# Editing a nanobody against acyl-CoA thioester hydrolase

Target, acyl-CoA thioester hydrolase: MTSTAIPHSFPIGIDPADIDFMGHVNNASYLKWVQAAVISHWQRLAPADAVASHLWVALKHEITYRKPAFLDDEVIATVLLEKVQGARAFYETIIRRGEDVLAEVRSSWCCLDAETLRPARLTDSVIEHFYPPRD

Starting nanobody, numbered sequentially along the chain: QVQLVESGGGMVQPGGSLRLSCAASGFTIGSSNMSWVRRAPGKGPEWVSYIDGAFGMPIYADSVKGRFTISRDNAKNTLYLQMNSLKPEDTALYYCARIDVENEEVTTYWGQGTQVTVSS

Predicted complex (target, then binder):
């Protein structure tokens, strides 16, 4: 059976600077939120020594915009690790206002070793922290 | 050619402050992924802080959160690390690094480092 990774919810603080002249959040700001949410996910779930010895850089984001966001909205990003392949991690992030999906994002990230800042594979023991415990 | 030159290190007593600088040439710092990494005596390197190129969004290692601030001055093409409430365990050689991503490939450039020593 395929195990599903632990989702991570990240509340979004909408800054007045995110609002364009049309009165809604500009499209680029969604990616800022995705990056914050993904980094928060890593820092929350990974062991402290892994967090200290690794860094992440975004390689690619694919975003579908469903509905606009407004300054007074309560927005939550939900992050899910889809897979890890070597030094790369693939994420899905869903940005919501209540039941409304505002954007859907798929991202790839590269893990770097803090010593060399070159791509580094994650160990299975680190990756296991992103999944529910098993027997 | 890409160059990164760190400065601003020195000796300081616990509780003190220092501001490190990283002067960049050969690329534009304001659009670049940049990091501070430190190596304490007898220990492996530890990343300290990162700022992404696209949004200037800072992240910090837990050990420095609330005490250190990464920033950049695009007019001077310079990255900064403001270090407040310094502790003896912050003693390390601090490096500036650029992490360049092109066509999903990563290339990393390093400075030569600047020494920070916190002792009473």
């Amino acid at each position: 059976m395929t195990s599903t990774a632990i989702p991570h919810s990240f509340p979004i603080g909408i800054d007045p600077a995110d609002i364009d002249f049309m009165g809604h959040v500009n499209n680029a700001s969604y990616l800022k939120w995705v990056q914050a949410a993904v980094i928060s996910h890593w820092q929350r779930l990974a062991p402290a020594d892994a967090v200290a010895s690794h860094l992440w850089v975004a390689l690619k984001h694919e975003i579908t915009y469903r509905k606009p966001a407004f300054l007074d909205d309560e927005v939550i990003a939900t992050v899910l690790l889809e897979k890890v392949q070597g030094a790369r991690a693939f994420y899905e992030t869903i940005i919501r206002r209540g039941e409304d999906v505002l954007a859907e994002v798929r991202s790839s990230w590269c893990c770097l070793d803090a010593e060399t800042l070159r791509p580094a594979r994650l160990t299975d023991s680190v990756i296991e922290h992103f999944y529910p415990p098993r027997d | 050619q890409v160059q990164l030159v760190e400065s601003g290190g020195g000796m300081v007593q616990p509780g003190g402050s220092l501001r490190l600088s990283c002067a960049a040439s050969g690329f534009t710092i304001g659009s670049s992924n940049m990091s501070w990494v430190r190596r304490a005596p007898g220990k492996g390197p530890e990343w300290v802080s990162y700022i992404d190129g696209a949004f200037g969004m800072p992240i910090y290692a837990d050990s420095v959160k609330g005490r250190f601030t990464i920033s950049r001055d695009n007019a001077k093409n310079t990255l900064y690390l403001q270090m407040n409430s310094l502790k003896p365990e912050d003693t390390a050689l601090y490096y500036c690094a650029r992490i360049d991503v092109e066509n999903e490939e990563v290339t990393t450039y390093w400075g030569q480092g600047t020494q920070v020593t916190v002792s009473s």

Every structure and binding outcome here is a computed prediction, untested by experiment.

1. What does F55E do in the binder's CDR2? It is expected to hurt: the variant scores below the starting design, which serves as the reference until a variant betters it. The binder's Phe55 lies against Ala28, Leu31, Lys32 and Gln35 on a target helix. Glutamate keeps none of these contacts, and the nanobody docks differently. A charged side chain probably cannot replace the ring's broad nonpolar face, even with a target lysine nearby.

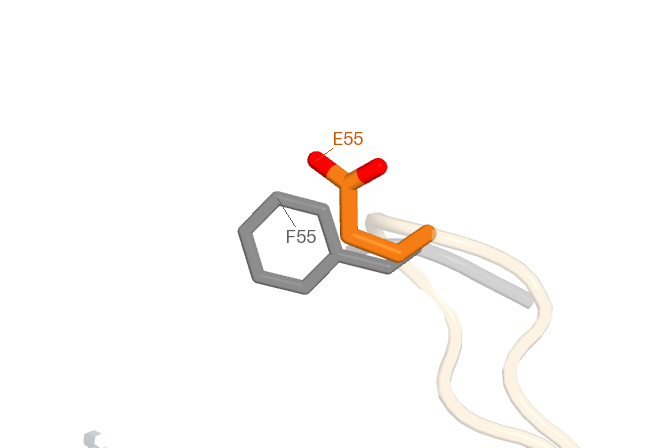
F55E, with the earlier binder overlaid on the variant's pose; close-ups show old side chains in gray, new ones in orange and any target residues in blue. Here and below, any dashes link polar atoms that lie close in one sampled model; a bond that most other predictions lack is treated as absent in the text.

2. How does the binder fare with A97Y and V101W in CDR3? It scores far below the reference. The binder's Ala97 only grazes target Leu117, while its Val101 rests on Val57 and Leu59 of a target strand. With both enlarged to aromatics, the nanobody cannot be placed reliably. Crowding is a plausible cause, though either edit could be responsible.

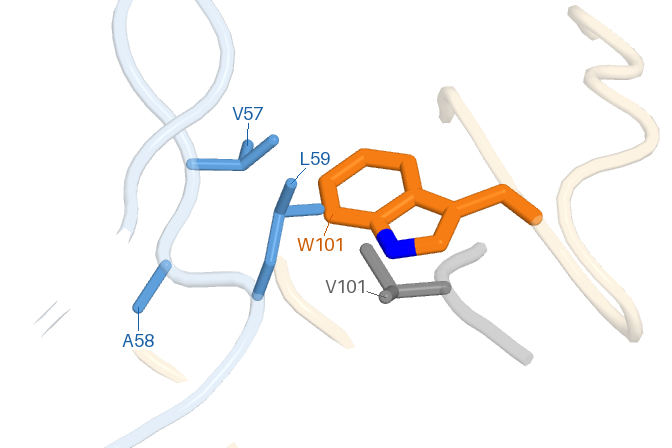
V101W overlaid on the earlier pose, beside target Val57, Ala58 and Leu59.

3. What follows from pairing F55K in CDR2 with E105Y in CDR3? The pair is expected to hurt badly. Lysine loses the helix contacts of the binder's Phe55, tyrosine loses the light touch of its Glu105 on target Arg88, and the docking changes. The edits are not separated, but both charges have now given up the packing at binder position 55, suggesting that this patch prefers a nonpolar partner.

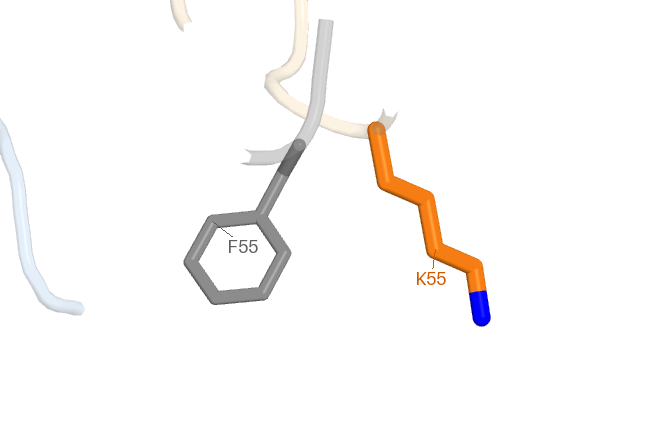
F55K, with the earlier binder overlaid on the variant's pose.

4. Where does M57T, in CDR2, leave the design? It scores about level with the reference and is not kept. The binder's Met57 reaches target Gln35 and Ala36, whereas the shorter threonine finds no lasting contact. The framework also loses a salt bridge from Arg39 to target Glu115, packing of Pro45 against target Ala114, and a hydrogen bond from Trp47 to the backbone of target Val51. These interactions appear dispensable here.

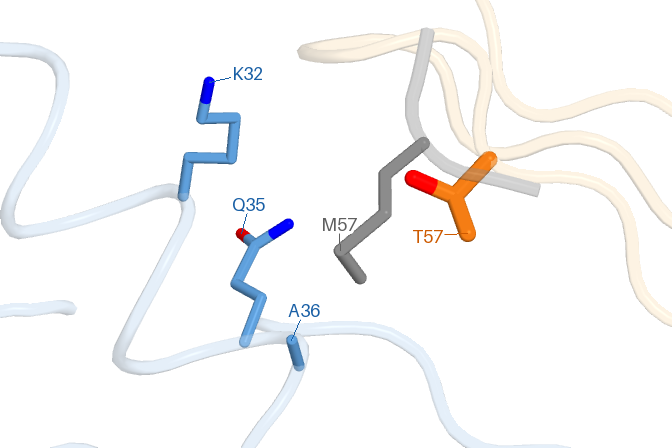
M57T beside target Lys32, Gln35 and Ala36.

5. What is the effect of I29V in CDR1 together with E102V in CDR3? Predicted binding hardly changes, and the reference stands. Neither position holds the target before or after the edits, which fits the result. The binder's Trp47 loses its contacts with target Ala52 and His54, including a hydrogen bond between backbones, at no evident cost.

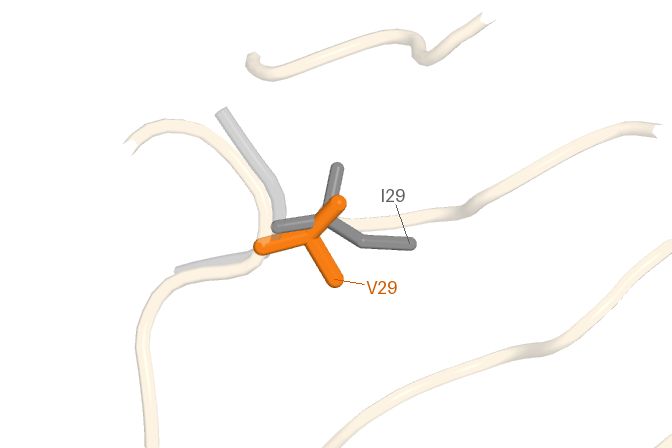
The I29V edit in the binder.

6. How does V101L in CDR3 compare with the reference? It scores below it. The binder's Val101 touches both Val57 and Leu59 on the target, but leucine retains only the latter. Elsewhere, binder Val106 gains target Pro119 and binder Trp47 stops leaning on target Ala52. Since valine and leucine are both hydrophobic, shape is the likelier explanation: the compact valine seems to sit better across this strand.

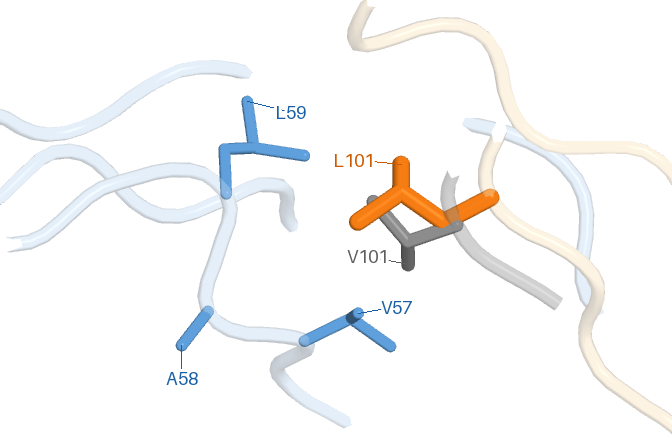
V101L beside target Val57, Ala58 and Leu59.

7. What happens when CDR3 takes I99T and T108M? The variant falls far below the reference, and its placement on the target becomes uncertain. In the reference, the binder's Ile99 meets a hydrophobic cluster of target Val57, Leu112 and Leu117, while its Thr108 rests against Leu117 and hydrogen-bonds to that residue's backbone. One edit brings a polar group to the cluster, and the other trades a small hydroxyl-bearing side chain for a long one. Either could upset the fit.

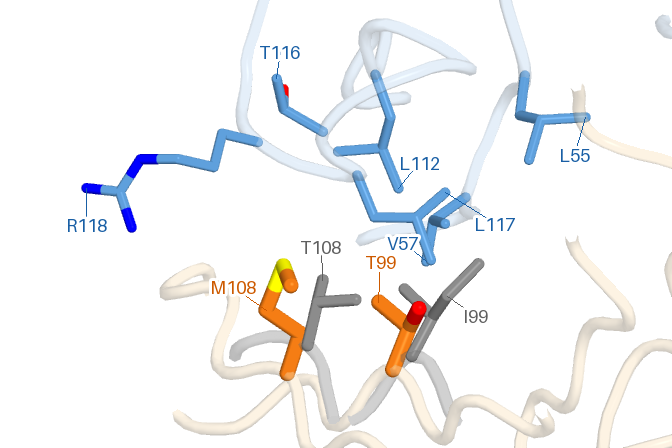
I99T and T108M among target Leu55, Val57, Leu112, Thr116, Leu117 and Arg118.

8. What comes of I59L in CDR2? This edit is expected to help, and the variant becomes the reference. The binder's Ile59 lies against target Ile39, yet leucine has no consistent contact in this model. Binder Val106 picks up target Pro119, while the same framework contacts lost with M57T disappear again. These changes do not readily explain the gain.

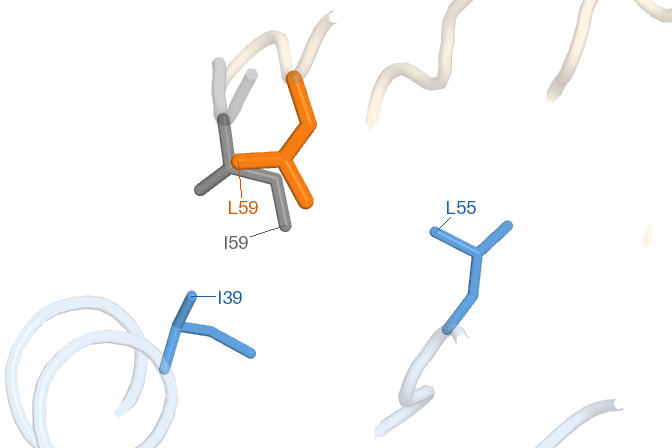
I59L beside target Ile39 and Leu55.

9. How does the design respond to N33G in CDR1? It scores much the same, so the edit is left behind. The binder's Asn33 only brushes target Val57, and glycine has no side chain to do so. Contacts from binder Val101 to target Val57 and from binder Val106 to target Pro119 also lapse. The asparagine appears to contribute little.

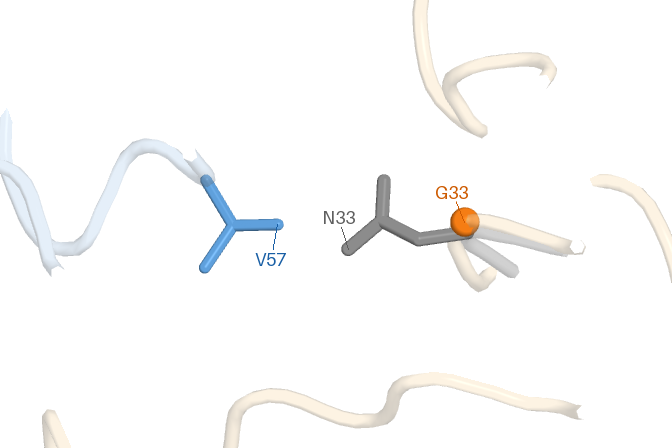
N33G beside target Val57.

10. What do S35P in CDR1 and T108I in CDR3 do together? They are expected to hurt severely, leaving no dependable model of the complex. The binder's Ser35 lightly touches target Leu117, the residue that its Thr108 holds by packing and a hydrogen bond. Isoleucine lacks threonine's hydroxyl, and proline restricts the backbone and removes an amide hydrogen. The damage could come from a lost bond, a distorted nanobody or both.

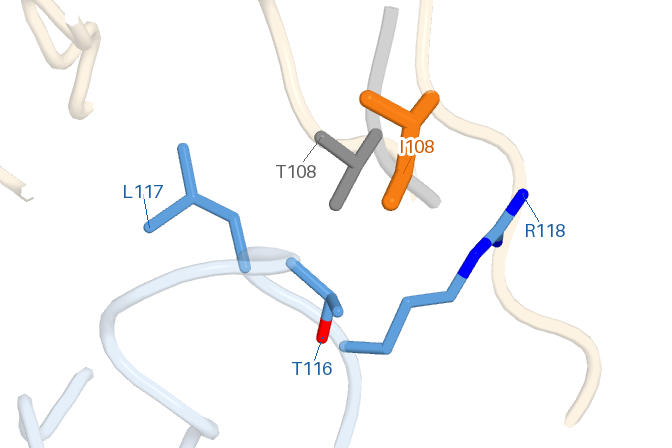
T108I overlaid on the earlier pose, beside target Thr116, Leu117 and Arg118.

11. Where does E105L in CDR3 place the variant? It comes out roughly even with the reference and is not adopted. Neither glutamate nor leucine at binder position 105 engages the target consistently in this comparison, which probably explains why so large a change in chemistry is tolerated.

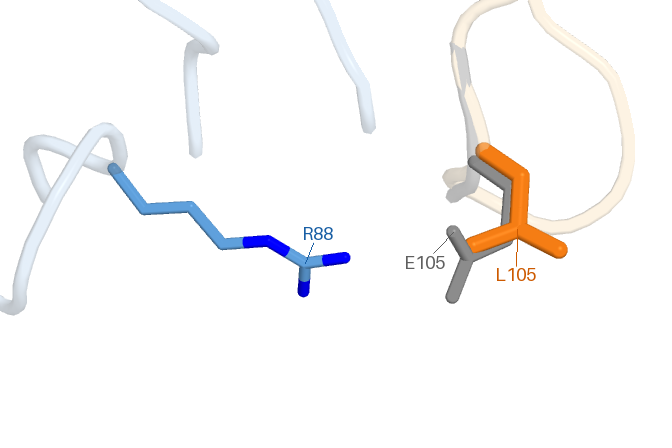
E105L beside target Arg88.

12. What is the result of S35G in CDR1? The variant scores below the reference. The faint contact between binder Ser35 and target Leu117 goes, as does that between binder Val106 and target Pro119, although binder Trp47 gains a hydrogen bond to the backbone of target Ala52. Such small shifts explain little. Serine may help support the nanobody's local structure, which both glycine and proline could disturb.

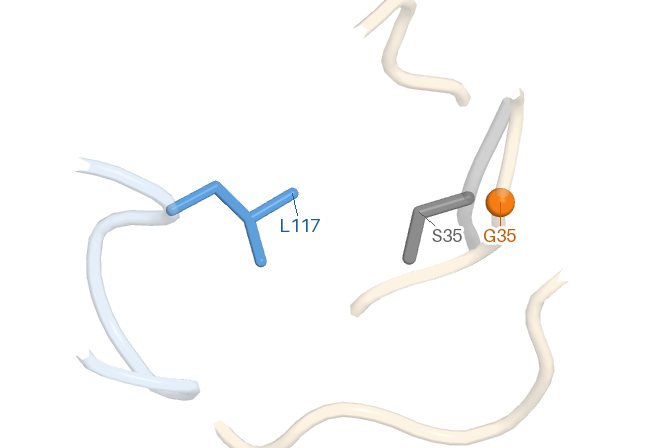
S35G beside target Leu117.

13. How do I29V in CDR1 and P58T in CDR2 fare? They score above the reference, and both are carried forward. Neither binder position has a stable contact with the target in either design, so the contacts offer no explanation. Replacing proline might let CDR2 settle differently, and I29V was earlier part of a neutral pair, but no variant isolates either edit.

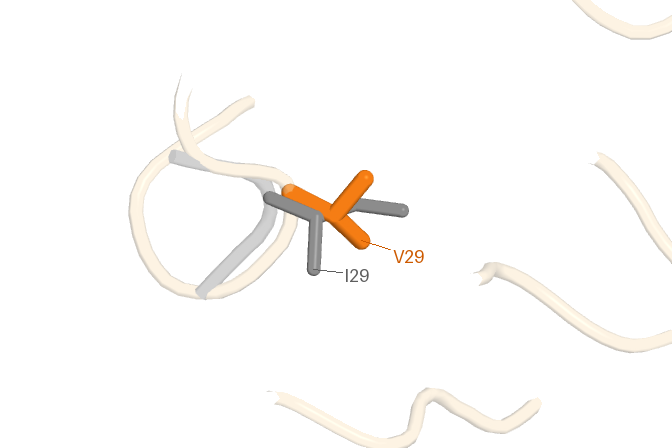
The binder's side chain before and after I29V.

14. What happens with F55L in CDR2 and V106M in CDR3? Predicted binding drops sharply, and no trustworthy docking emerges. In the reference, the binder's Phe55 covers target Leu31, Lys32 and Gln35, and its Val106 sits against target Cys110 and Leu112. Both replacements are nonpolar, so hydrophobicity alone seems insufficient. At least one site probably depends on shape, whether the flat ring or the short branched side chain.

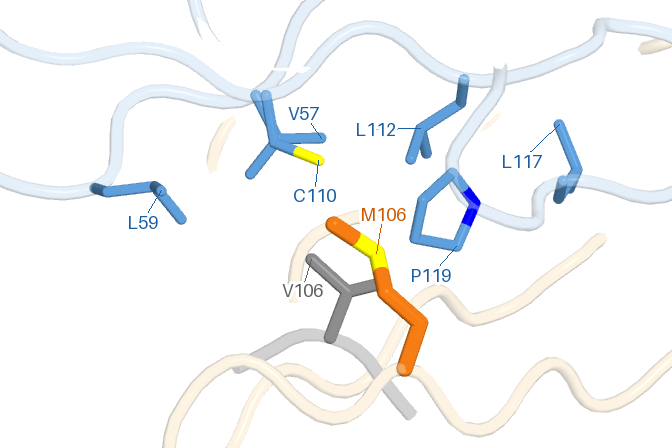
V106M among target Val57, Leu59, Cys110, Leu112, Leu117 and Pro119.

15. What do Y50I and D52Y bring to CDR2? Together they are expected to help, and this variant takes over as the reference. The binder's Tyr50 touches target Val57, and its Asp52 hydrogen-bonds to target Gln35. After the edits, Ile50 makes no regular contact, but Tyr52 lies against target Gln35, Ile39 and Val57 and hydrogen-bonds to the backbone of target Trp56. Binder Met57 also gains target Ala36. A ring bridging helix and strand is a plausible source of the gain, though the smaller residue at position 50 may be needed to make room.

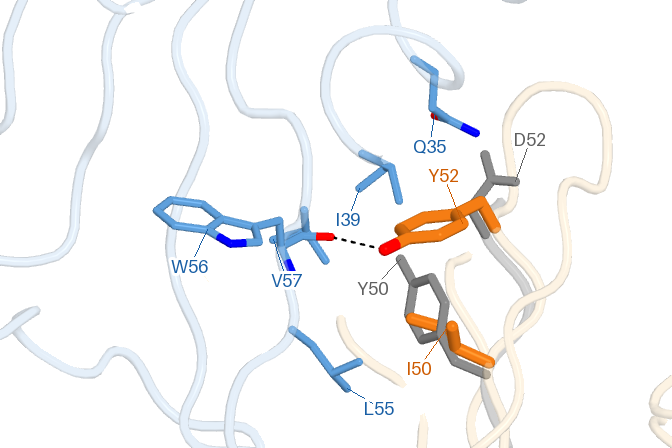
D52Y and Y50I among target Gln35, Ile39, Leu55, Trp56 and Val57.

16. How does the binder do with L59G in CDR2 and V106T in CDR3? It scores far below the reference. By now the binder's Leu59 rests on target Ile39, a contact that glycine gives up. Threonine at binder position 106 keeps target Cys110 but loses Leu112, and binder Val101 parts from target Val57. Hydrophobic packing thins on both helix and strands, which probably accounts for the drop, although each edit's share is unknown.

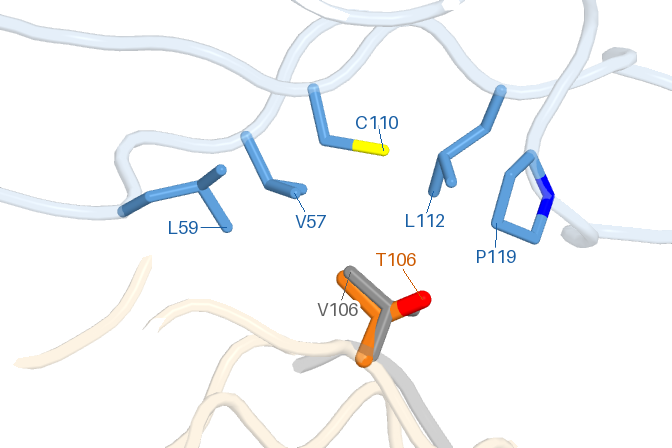
V106T among target Val57, Leu59, Cys110, Leu112 and Pro119.

17. What follows when Y52D and L59I restore two starting residues in CDR2? The edits are expected to hurt greatly. The binder's Asp52 hydrogen-bonds to target Gln35 but lacks tyrosine's broad packing and its bond to target Trp56. Binder Ile59 meets target Ile39 just as leucine does. Elsewhere, binder Phe55 regains target Gln35 and binder Trp47 loses target Ala114. The contacts point toward the missing tyrosine, especially as position 50 no longer supplies a ring, but the earlier benefit of I59L suggests that its reversal may count too.

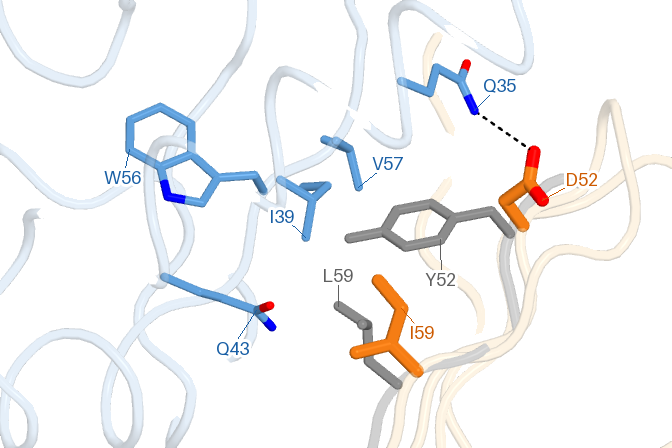
Y52D and L59I among target Gln35, Ile39, Gln43, Trp56 and Val57.

18. What is the effect of Y52L and L59S at the same positions? The variant scores below the reference. The binder's Leu52 only skims target Gln35, Trp56 and Val57 and has no hydroxyl for a hydrogen bond, while its Ser59 loses target Ile39. Other contacts reshuffle: target Val57 gains binder Asn33 and Ile99 but loses Val101, and binder Val106 trades target Leu112 for Pro119. These gains apparently do not make up for the looser CDR2 packing.

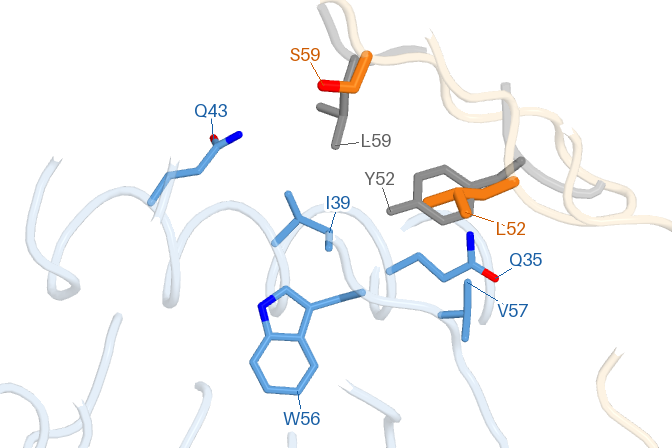
Y52L and L59S among target Gln35, Ile39, Gln43, Trp56 and Val57.

The best design is variant 15, which carries I29V, Y50I, D52Y, P58T and I59L. It scores far above the starting nanobody, and its interface is predicted with confidence.

Its sequence is: QVQLVESGGGMVQPGGSLRLSCAASGFTVGSSNMSWVRRAPGKGPEWVSIIYGAFGMTLYADSVKGRFTISRDNAKNTLYLQMNSLKPEDTALYYCARIDVENEEVTTYWGQGTQVTVSS

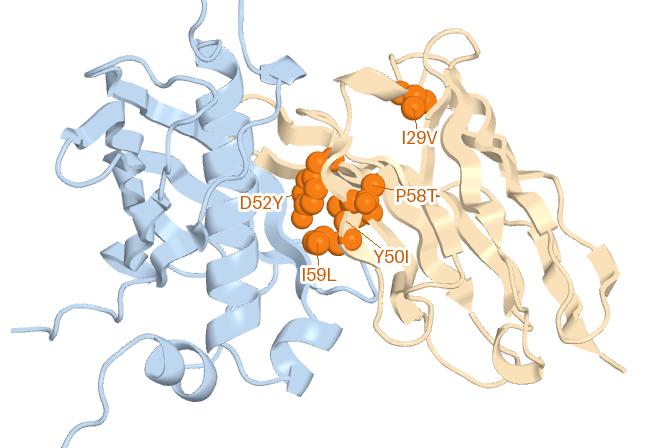
The final complex, with the target in pale blue, the binder in pale orange and side chains that differ from the start as orange spheres.

Against the target's helix, the predictions favor aromatic and nonpolar side chains in CDR2. The binder's Tyr52, introduced alongside Ile50, spans target Gln35, Ile39 and Val57 and bonds to the backbone of target Trp56. Binder Phe55 covers target Leu31 and Lys32, and binder Leu59 meets target Ile39. The binder's Met57 adds packing, although threonine is tolerated there in the starting design.

Along the target's strands and adjoining loop, they favor branched hydrophobic residues in CDR3: Ile99 against target Leu112 and Leu117, Val101 against target Val57 and Leu59, and Val106 against target Cys110 and Leu112. Binder Thr108 adds a hydrogen bond to the backbone of target Leu117. Binder Glu104 and Glu105 form salt bridges with target Arg88 in the final model, though the first is never varied and the second appears replaceable. Framework Val37, Pro45, Trp47 and Trp110, also never varied, cover the target loop from Ala114 to Leu117.

The predictions disfavor a charge at binder position 55, a side chain larger than valine at 101, and glycine at 35. Paired edits suggest, less directly, avoiding the removal of Tyr52 once Ile50 is present, very small residues at 59, polar residues at 99 or 106, and the loss of the hydroxyl at 108.